Interviewer: The target is the small ribosomal subunit protein uS8 from teleost fish.

Target sequence: MVRMNVLADALKSINNAEKRGKRQVLIRPCSKVIVRFLTVMMKHGYIGEFEIIDDHRAGKIVVNLTGRLNKCGVISPRFDLQLKDLEKWQNNLLPSRQFGYIVLTTSAGIMDHEEARRKHTGGKILGFFF

Starting minibinder: DDEDKMFTRFITLVIQILLVLIELEDGDNSRRKRRELRRLERQFKRAFRELRRRVGGTREFRYLRRIYRRIMRMIRQ

Here is the predicted structure of the unmutated complex.
């Protein structure tokens, strides 16, 4: 099983690069799941912009780092999180504004738990960042 | 590397406990579910102690400590 290992490896590379104070990190291979996860992180300012490089193989991603990210990771197994659970989840975590984000895979795509609540959808937990 | 696993384990336990607490609130108040919560609580306490030992005093640990305290209050209710 390769797809989840690829995402986990990518997020580990980012953690290591942030820990070392690097300004950039190279991610190999590029995958749609990785790109979408990075997009959520970028939206919230935890990483900078990234560039996808077509090397006529599995691709590469160059990610700019801001130093704001503490940790990111994949959650296994993918727990189901229903819309009703998201509402209770939000209420229990809202006082901690700087908690970070849970990333979900939903029928409408990969998004953070706040966006999922706004779109009235549940999903499966994919990972986290903070 | 070992630190990353500690953070991931902690967050995973938060998720598992919240899901069990939601099930208990929804009326699934079986002995099996309560036993699962106690097992998760023990694992959560252990994971927190290990995390405090490794990264105690850091800003990110202070945030996780607040989450820990909130979850522990919810378990005790």
């Amino acid at each position: 099983m390769v797809r989840m290992n690829v995402l986990a490896d990518a997020l580990k590379s980012i953690n290591n690069a942030e820990k070392r104070g690097k300004r950039q990190v190279l991610i190999r291979p590029c995958s749609k799941v990785i790109v979408r996860f990075l997009t959520v992180m970028m939206k919230h300012g935890y990483i900078g912009e990234f560039e996808i490089i077509d090397d006529h193989r599995a691709g590469k991603i160059v990610v700019n780092l801001t130093g704001r990210l503490n940790k990111c990771g994949v959650i296994s197994p993918r727990f189901d999180l229903q819309l009703k659970d998201l509402e209770k989840w939000q209420n229990n975590l809202l006082p901690s504004r700087q908690f970070g984000y849970i990333v979900l895979t939903t029928s409408a795509g990969i998004m953070d738990h706040e966006e999922a609540r706004r779109k009235h959808t549940g999903g499966k937990i994919l990972g986290f960042f903070f | 590397d070992d630190e990353d696993k500690m953070f991931t384990r902690f967050i995973t336990l938060v998720i598992q406990i919240l899901l069990v607490l939601i099930e208990l609130e929804d009326g699934d108040n079986s002995r099996r579910k309560r036993r699962e919560l106690r097992r998760l609580e023990r694992q959560f306490k252990r994971a927190f102690r290990e995390l405090r030992r490794r990264v105690g005093g850091t800003r990110e640990f202070r945030y996780l400590r607040r989450i820990y305290r909130r979850i522990m209050r919810m378990i005790r209710q």

The structures and binding effects, however believable, are computed rather than measured.

The first variant is D1Q/D4S/Y63L. What do those binder residues touch?

Designer: Asp1 pairs with the target's Lys12, Asp4 with its Lys71 and Asn15, and Tyr63 grazes its Gln98. The variant is expected to be a much weaker binder, with no reliable bound arrangement. Losing salt bridges may contribute, but the replacements can't be separated.

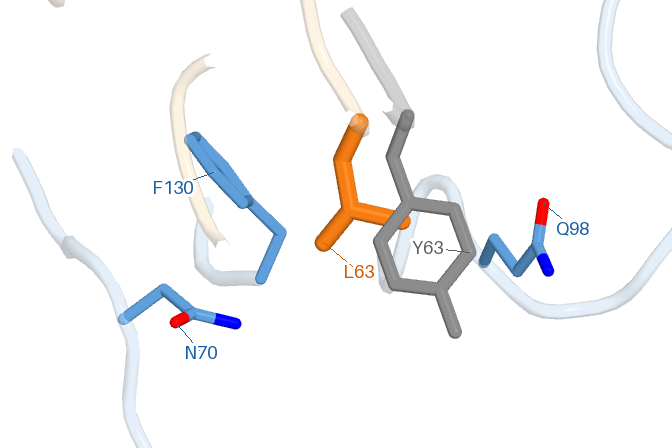
Y63L near the target's Asn70, Gln98 and Phe130, with the old side chain gray, the new one orange and target residues blue. The close-ups each come from a single predicted structure, whose polar contacts are dashed; the discussion ignores those that don't recur across predictions.

Interviewer: What about I15M/D26Q/R70Y?

Designer: Ile15 sits against the target's Ile75, Phe79, Trp89 and Ile125. Asp26 pairs with target Lys84 and Lys88, and Arg70 hydrogen-bonds to the target backbone at Asn91 and Asn92. Binding is expected to be far weaker. The complex is too uncertain to show which replacement matters.

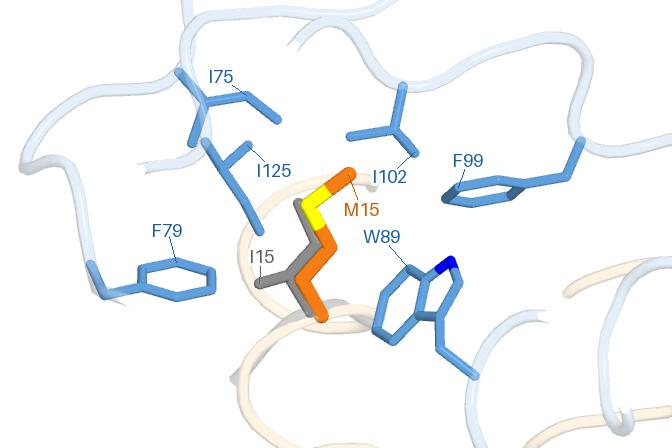
I15M among the target's Ile75, Phe79, Trp89 and Ile125.

Interviewer: And D4S/I15V/D26E?

Designer: These alter the same hydrophobic contact at 15 and the salt bridges at 4 and 26. Again a much weaker binder is expected, with no dependable placement. Valine might underfill the hydrophobic site, though either acid could matter too.

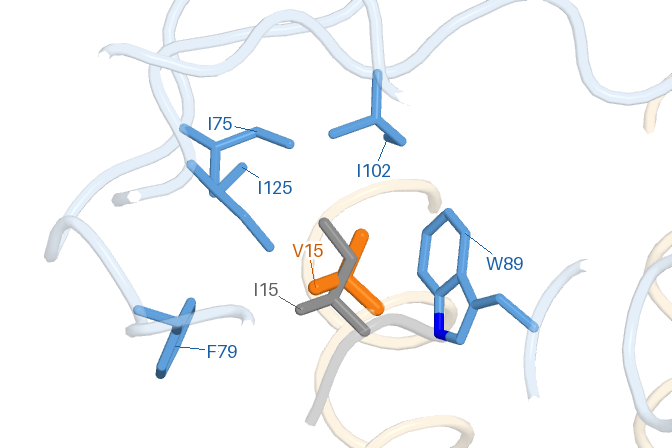
I15V with the target's Ile75, Phe79, Trp89 and Ile125.

Interviewer: What does M74L do?

Designer: Met74, on the binder's third helix, rests against target Asn92. This variant is expected to be a stronger binder and becomes the parent. Leucine only brushes Asn92, so the contacts don't explain the gain.

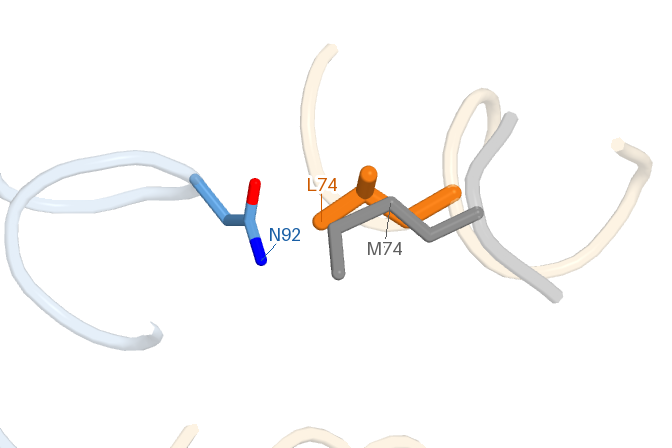
M74L beside the target's Asn92.

Interviewer: How does F7D/T12L fare?

Designer: On the first helix, Phe7 lies against target Lys71 and Phe130, and Thr12 against Phe79. We expect a much weaker binder. Leu12 still meets Phe79 and Asp7 pairs with Lys71, but the Phe130 contact goes, as do the binder's Asp4 and Thr8 contacts with Asn15 and Phe128. A salt bridge probably can't replace the aromatic packing, although Leu12 may share responsibility.

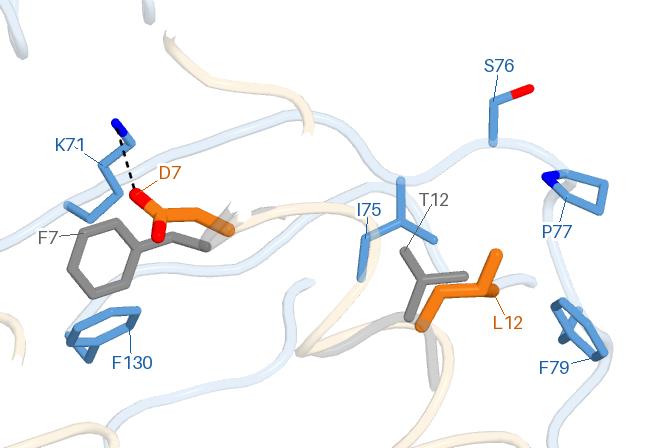
F7D/T12L near the target's Lys71, Phe79 and Phe130.

Interviewer: What about D1E/I67K/R70A?

Designer: In the parent, Asp1 grazes target Lys12, Ile67 contacts Phe99, and Arg70 meets Leu93 and bonds to Asn92's backbone. A weaker binder is expected. Glu1 reaches Lys12, but Lys67 merely skims Leu93 and Ala70 has no lasting contact. The third helix plausibly loses both hydrophobic and polar support.

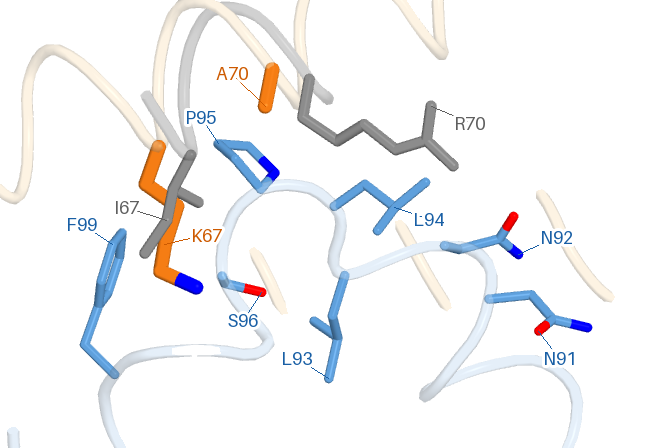
I67K/R70A near the target's Asn92, Leu93 and Phe99.

Interviewer: And D1E/R70K?

Designer: The same Lys12, Asn92 and Leu93 contacts are involved, and this too is expected to bind more weakly. Glu1 has no steady partner, while Lys70 keeps the backbone bond but leans on Asn92 instead of Leu93. Arginine's broad tip may fit better, though Glu1 clouds that inference.

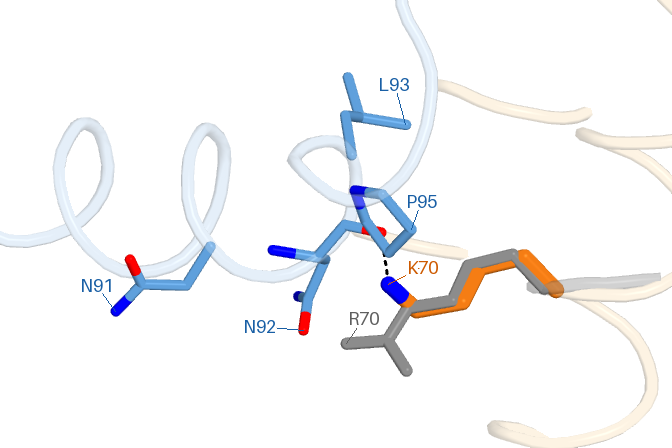
R70K near the target's Asn92 and Leu93.

Interviewer: What happens with E60H?

Designer: Glu60, on the third helix, lies against target Asn70. The variant is expected to be a far weaker binder. Histidine still touches Asn70, so the contacts leave this unexplained; its rigid ring may fit poorly.

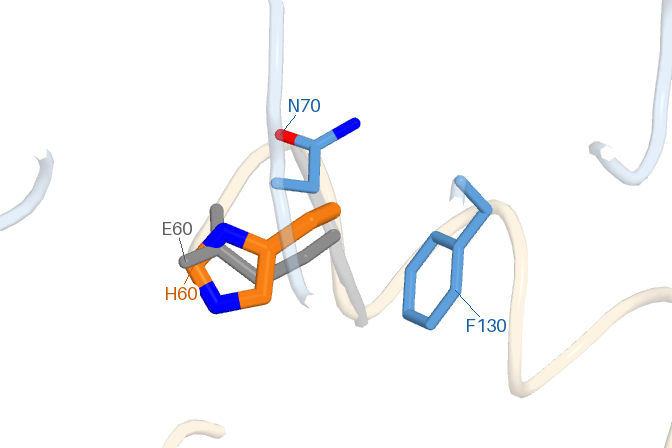
E60H by the target's Asn70 and Phe130.

Interviewer: And E3A?

Designer: Glu3 forms salt bridges with target Lys19 and Lys71. The expectation is a weaker binder. Alanine reaches neither, and the binder's Asp4 loses its hydrogen bond to Asn15. The acid probably secures the start of the first helix against this positive patch.

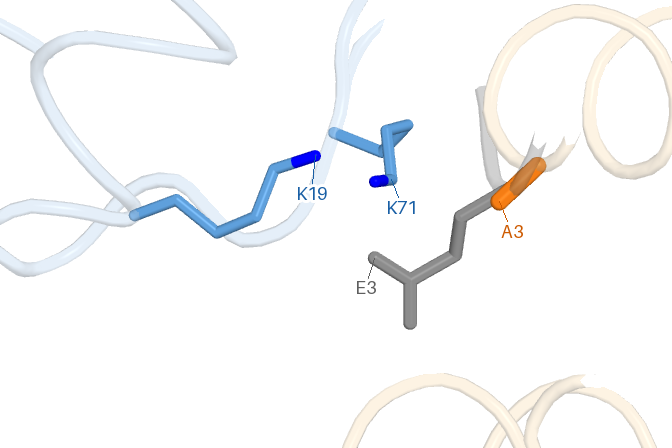
E3A facing the target's Lys19 and Lys71.

Interviewer: How about Y63I/I67L?

Designer: Tyr63 contacts target Gln98 and Phe130, and Ile67 contacts Phe99. Together they are expected to give a stronger binder, which becomes the parent. Ile63 lies against Phe99 and Phe130, and Leu67 against Leu94 and Phe99. The binder's Ile11 and Leu64 also reach Phe99, suggesting that the pair lets a hydrophobic cluster close around that ring.

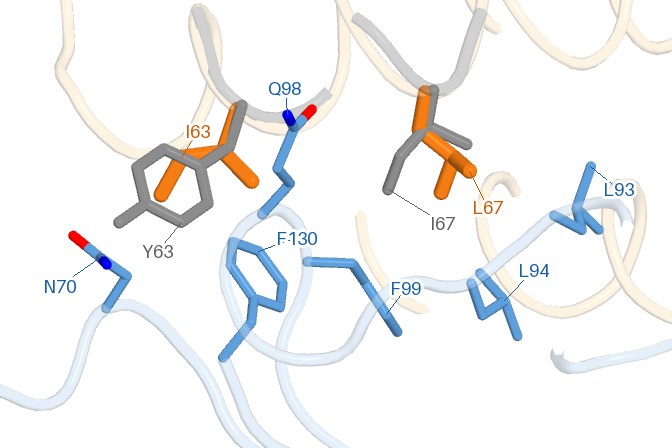
Y63I/I67L around the target's Leu94, Phe99 and Phe130.

Interviewer: What does L18Q/E23R change?

Designer: Leu18 touches target Trp89 and Leu93, while Glu23 has no steady partner. Expected binding is about the same, so the parent stays. Gln18 keeps Trp89 and bonds to Leu94's backbone. Arg23 pairs with target Asp85 but sits near the like-charged Lys84, and some packing on Phe99 goes. Gains and losses may cancel.

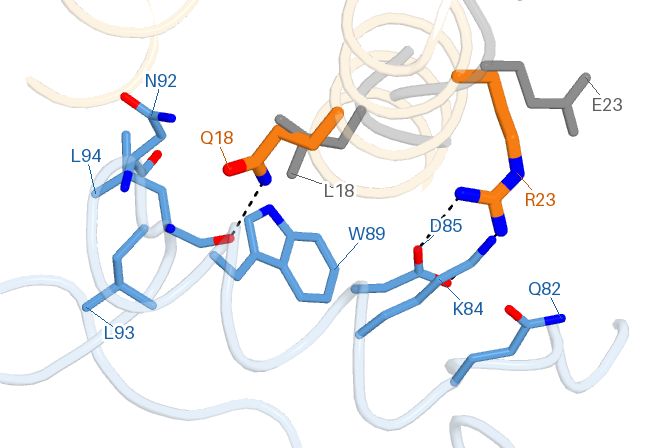
L18Q/E23R near the target's Lys84, Asp85, Trp89 and Leu94.

Interviewer: And D26N/L67D?

Designer: Asp26 pairs with target Lys88, and Leu67 nestles against Leu94 and Phe99. This is expected to be a weaker binder. Asn26 trades the salt bridge for hydrogen bonds to Asp85 and Lys88, while Asp67 keeps Phe99 but loses Leu94. A charge among hydrophobic residues is probably costly, echoing Lys67, though neither appears alone.

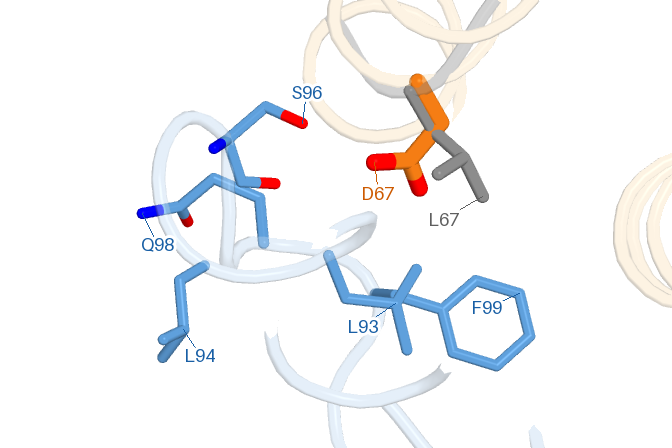
L67D near the target's Leu94 and Phe99.

Interviewer: What about T8I/E60A/L64V?

Designer: Thr8 touches target Phe128, Glu60 touches Asn70 and Phe130, and Leu64 touches Phe99 and Phe130. The variant is expected to be a stronger binder and takes over as parent. Ile8 covers Gly73 as well as Phe128, Ala60 keeps Asn70, and Val64 only grazes Phe130. Isoleucine may fill the space above the glycine, but the credit belongs to the combination.

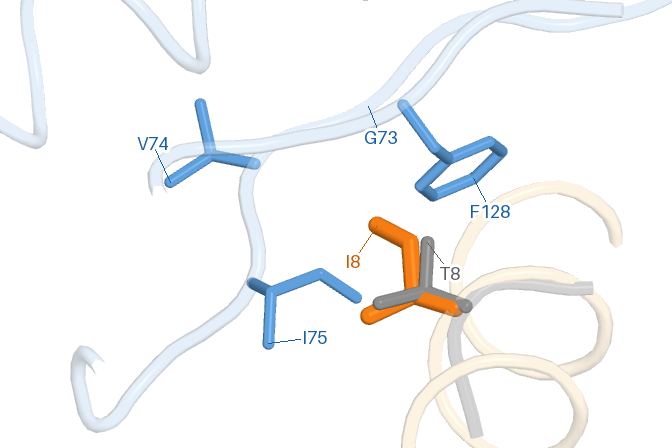
T8I against the target's Gly73 and Phe128.

Interviewer: How does R66T compare?

Designer: Arg66 hydrogen-bonds to the backbone of target Gln98. An equally strong binder is expected, and the parent remains. Thr66 rests on Phe99 instead, perhaps offsetting the lost bond.

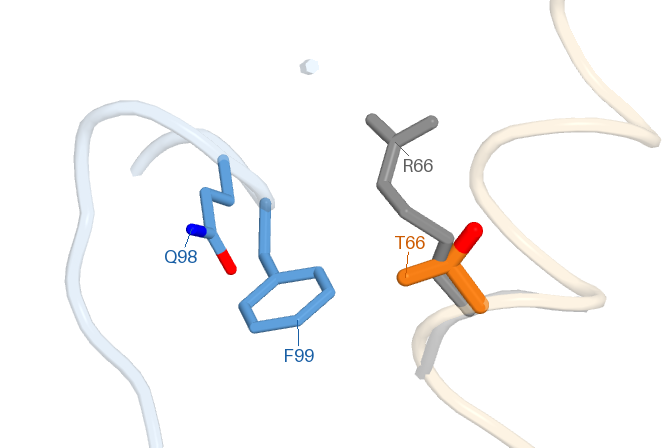
R66T beside the target's Gln98 and Phe99.

Interviewer: And D28N?

Designer: Asp28 sits in a binder loop without lasting target contact. Expected binding is essentially unchanged. Asparagine finds no partner either, so this charge seems unimportant.

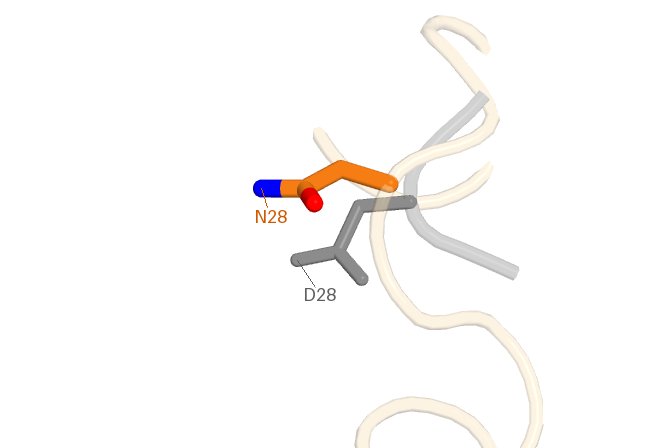
D28N, with no target residue close enough to draw.

Interviewer: What about I11V/E25D/A60E?

Designer: Ile11 contacts target Ile75 and Phe128, Glu25 skims Lys88, and Ala60 meets Asn70. We expect a comparable binder, so the parent stays. Val11 and Glu60 keep those partners and Asp25 pairs with Lys88, but the binder's Arg59 loses contacts with Arg68 and Asn70. These effects may balance.

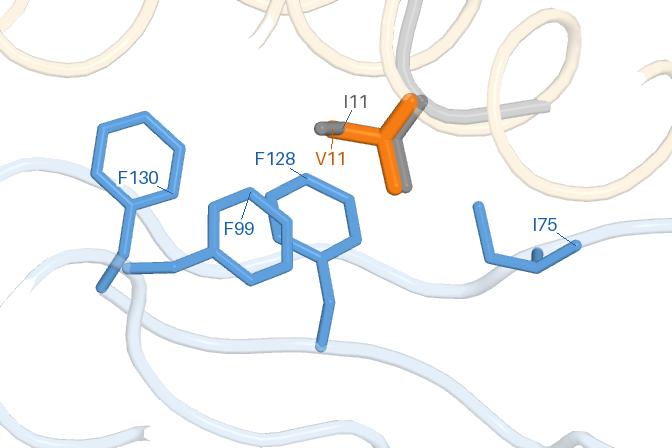
I11V near the target's Ile75 and Phe128.

Interviewer: And F7Y?

Designer: Phe7 lies against target Lys71 and Phe130. The variant is expected to bind about as well and isn't carried forward. Tyrosine keeps both contacts, suggesting the ring matters and the hydroxyl adds little.

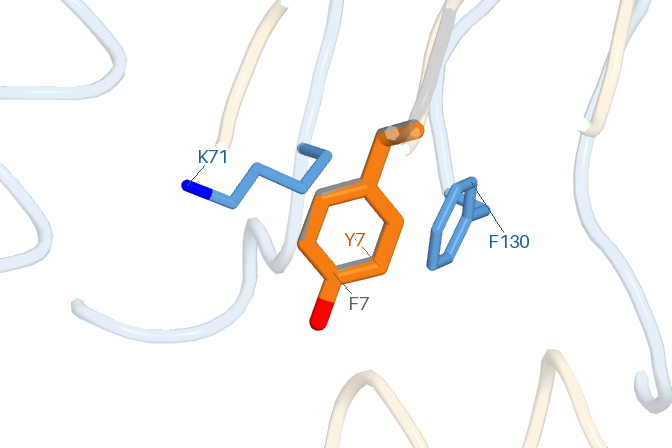
F7Y against the target's Lys71 and Phe130.

Interviewer: Which design is best overall?

Designer: The one carrying T8I/E60A/Y63I/L64V/I67L/M74L. It is expected to be a much stronger binder than the start, with a confidently modelled interface.

Final sequence: DDEDKMFIRFITLVIQILLVLIELEDGDNSRRKRRELRRLERQFKRAFRELRRRVGGTRAFRIVRRLYRRIMRLIRQ

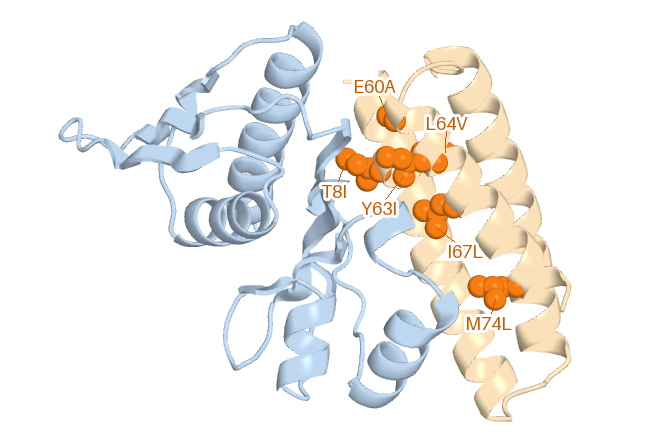
The final complex, with the target pale blue, the binder pale orange and side chains that differ from the start as orange spheres.

Interviewer: What does this target want from a binder?

Designer: The predictions favor two helices with a largely hydrophobic face. On the first, an aromatic ring at 7 meets target Lys71 and Phe130, and aliphatic residues at 8, 11, 15 and 19 cover the patch around Ile75, Phe79, Trp89 and Phe128. Acids at 3, 4 and 26 flank them, facing target lysines.

On the third helix, they favor isoleucine at 63 with leucine at 67 around target Phe99, arginine at 70 for backbone hydrogen bonds, and leucine at 74. Binder positions 28 and 66 look tolerant.

They argue against histidine at 60 and removing the acid at 3. Less certainly, since those replacements come in groups, they discourage charges at 7 or 67 and altering Ile15 or Arg70.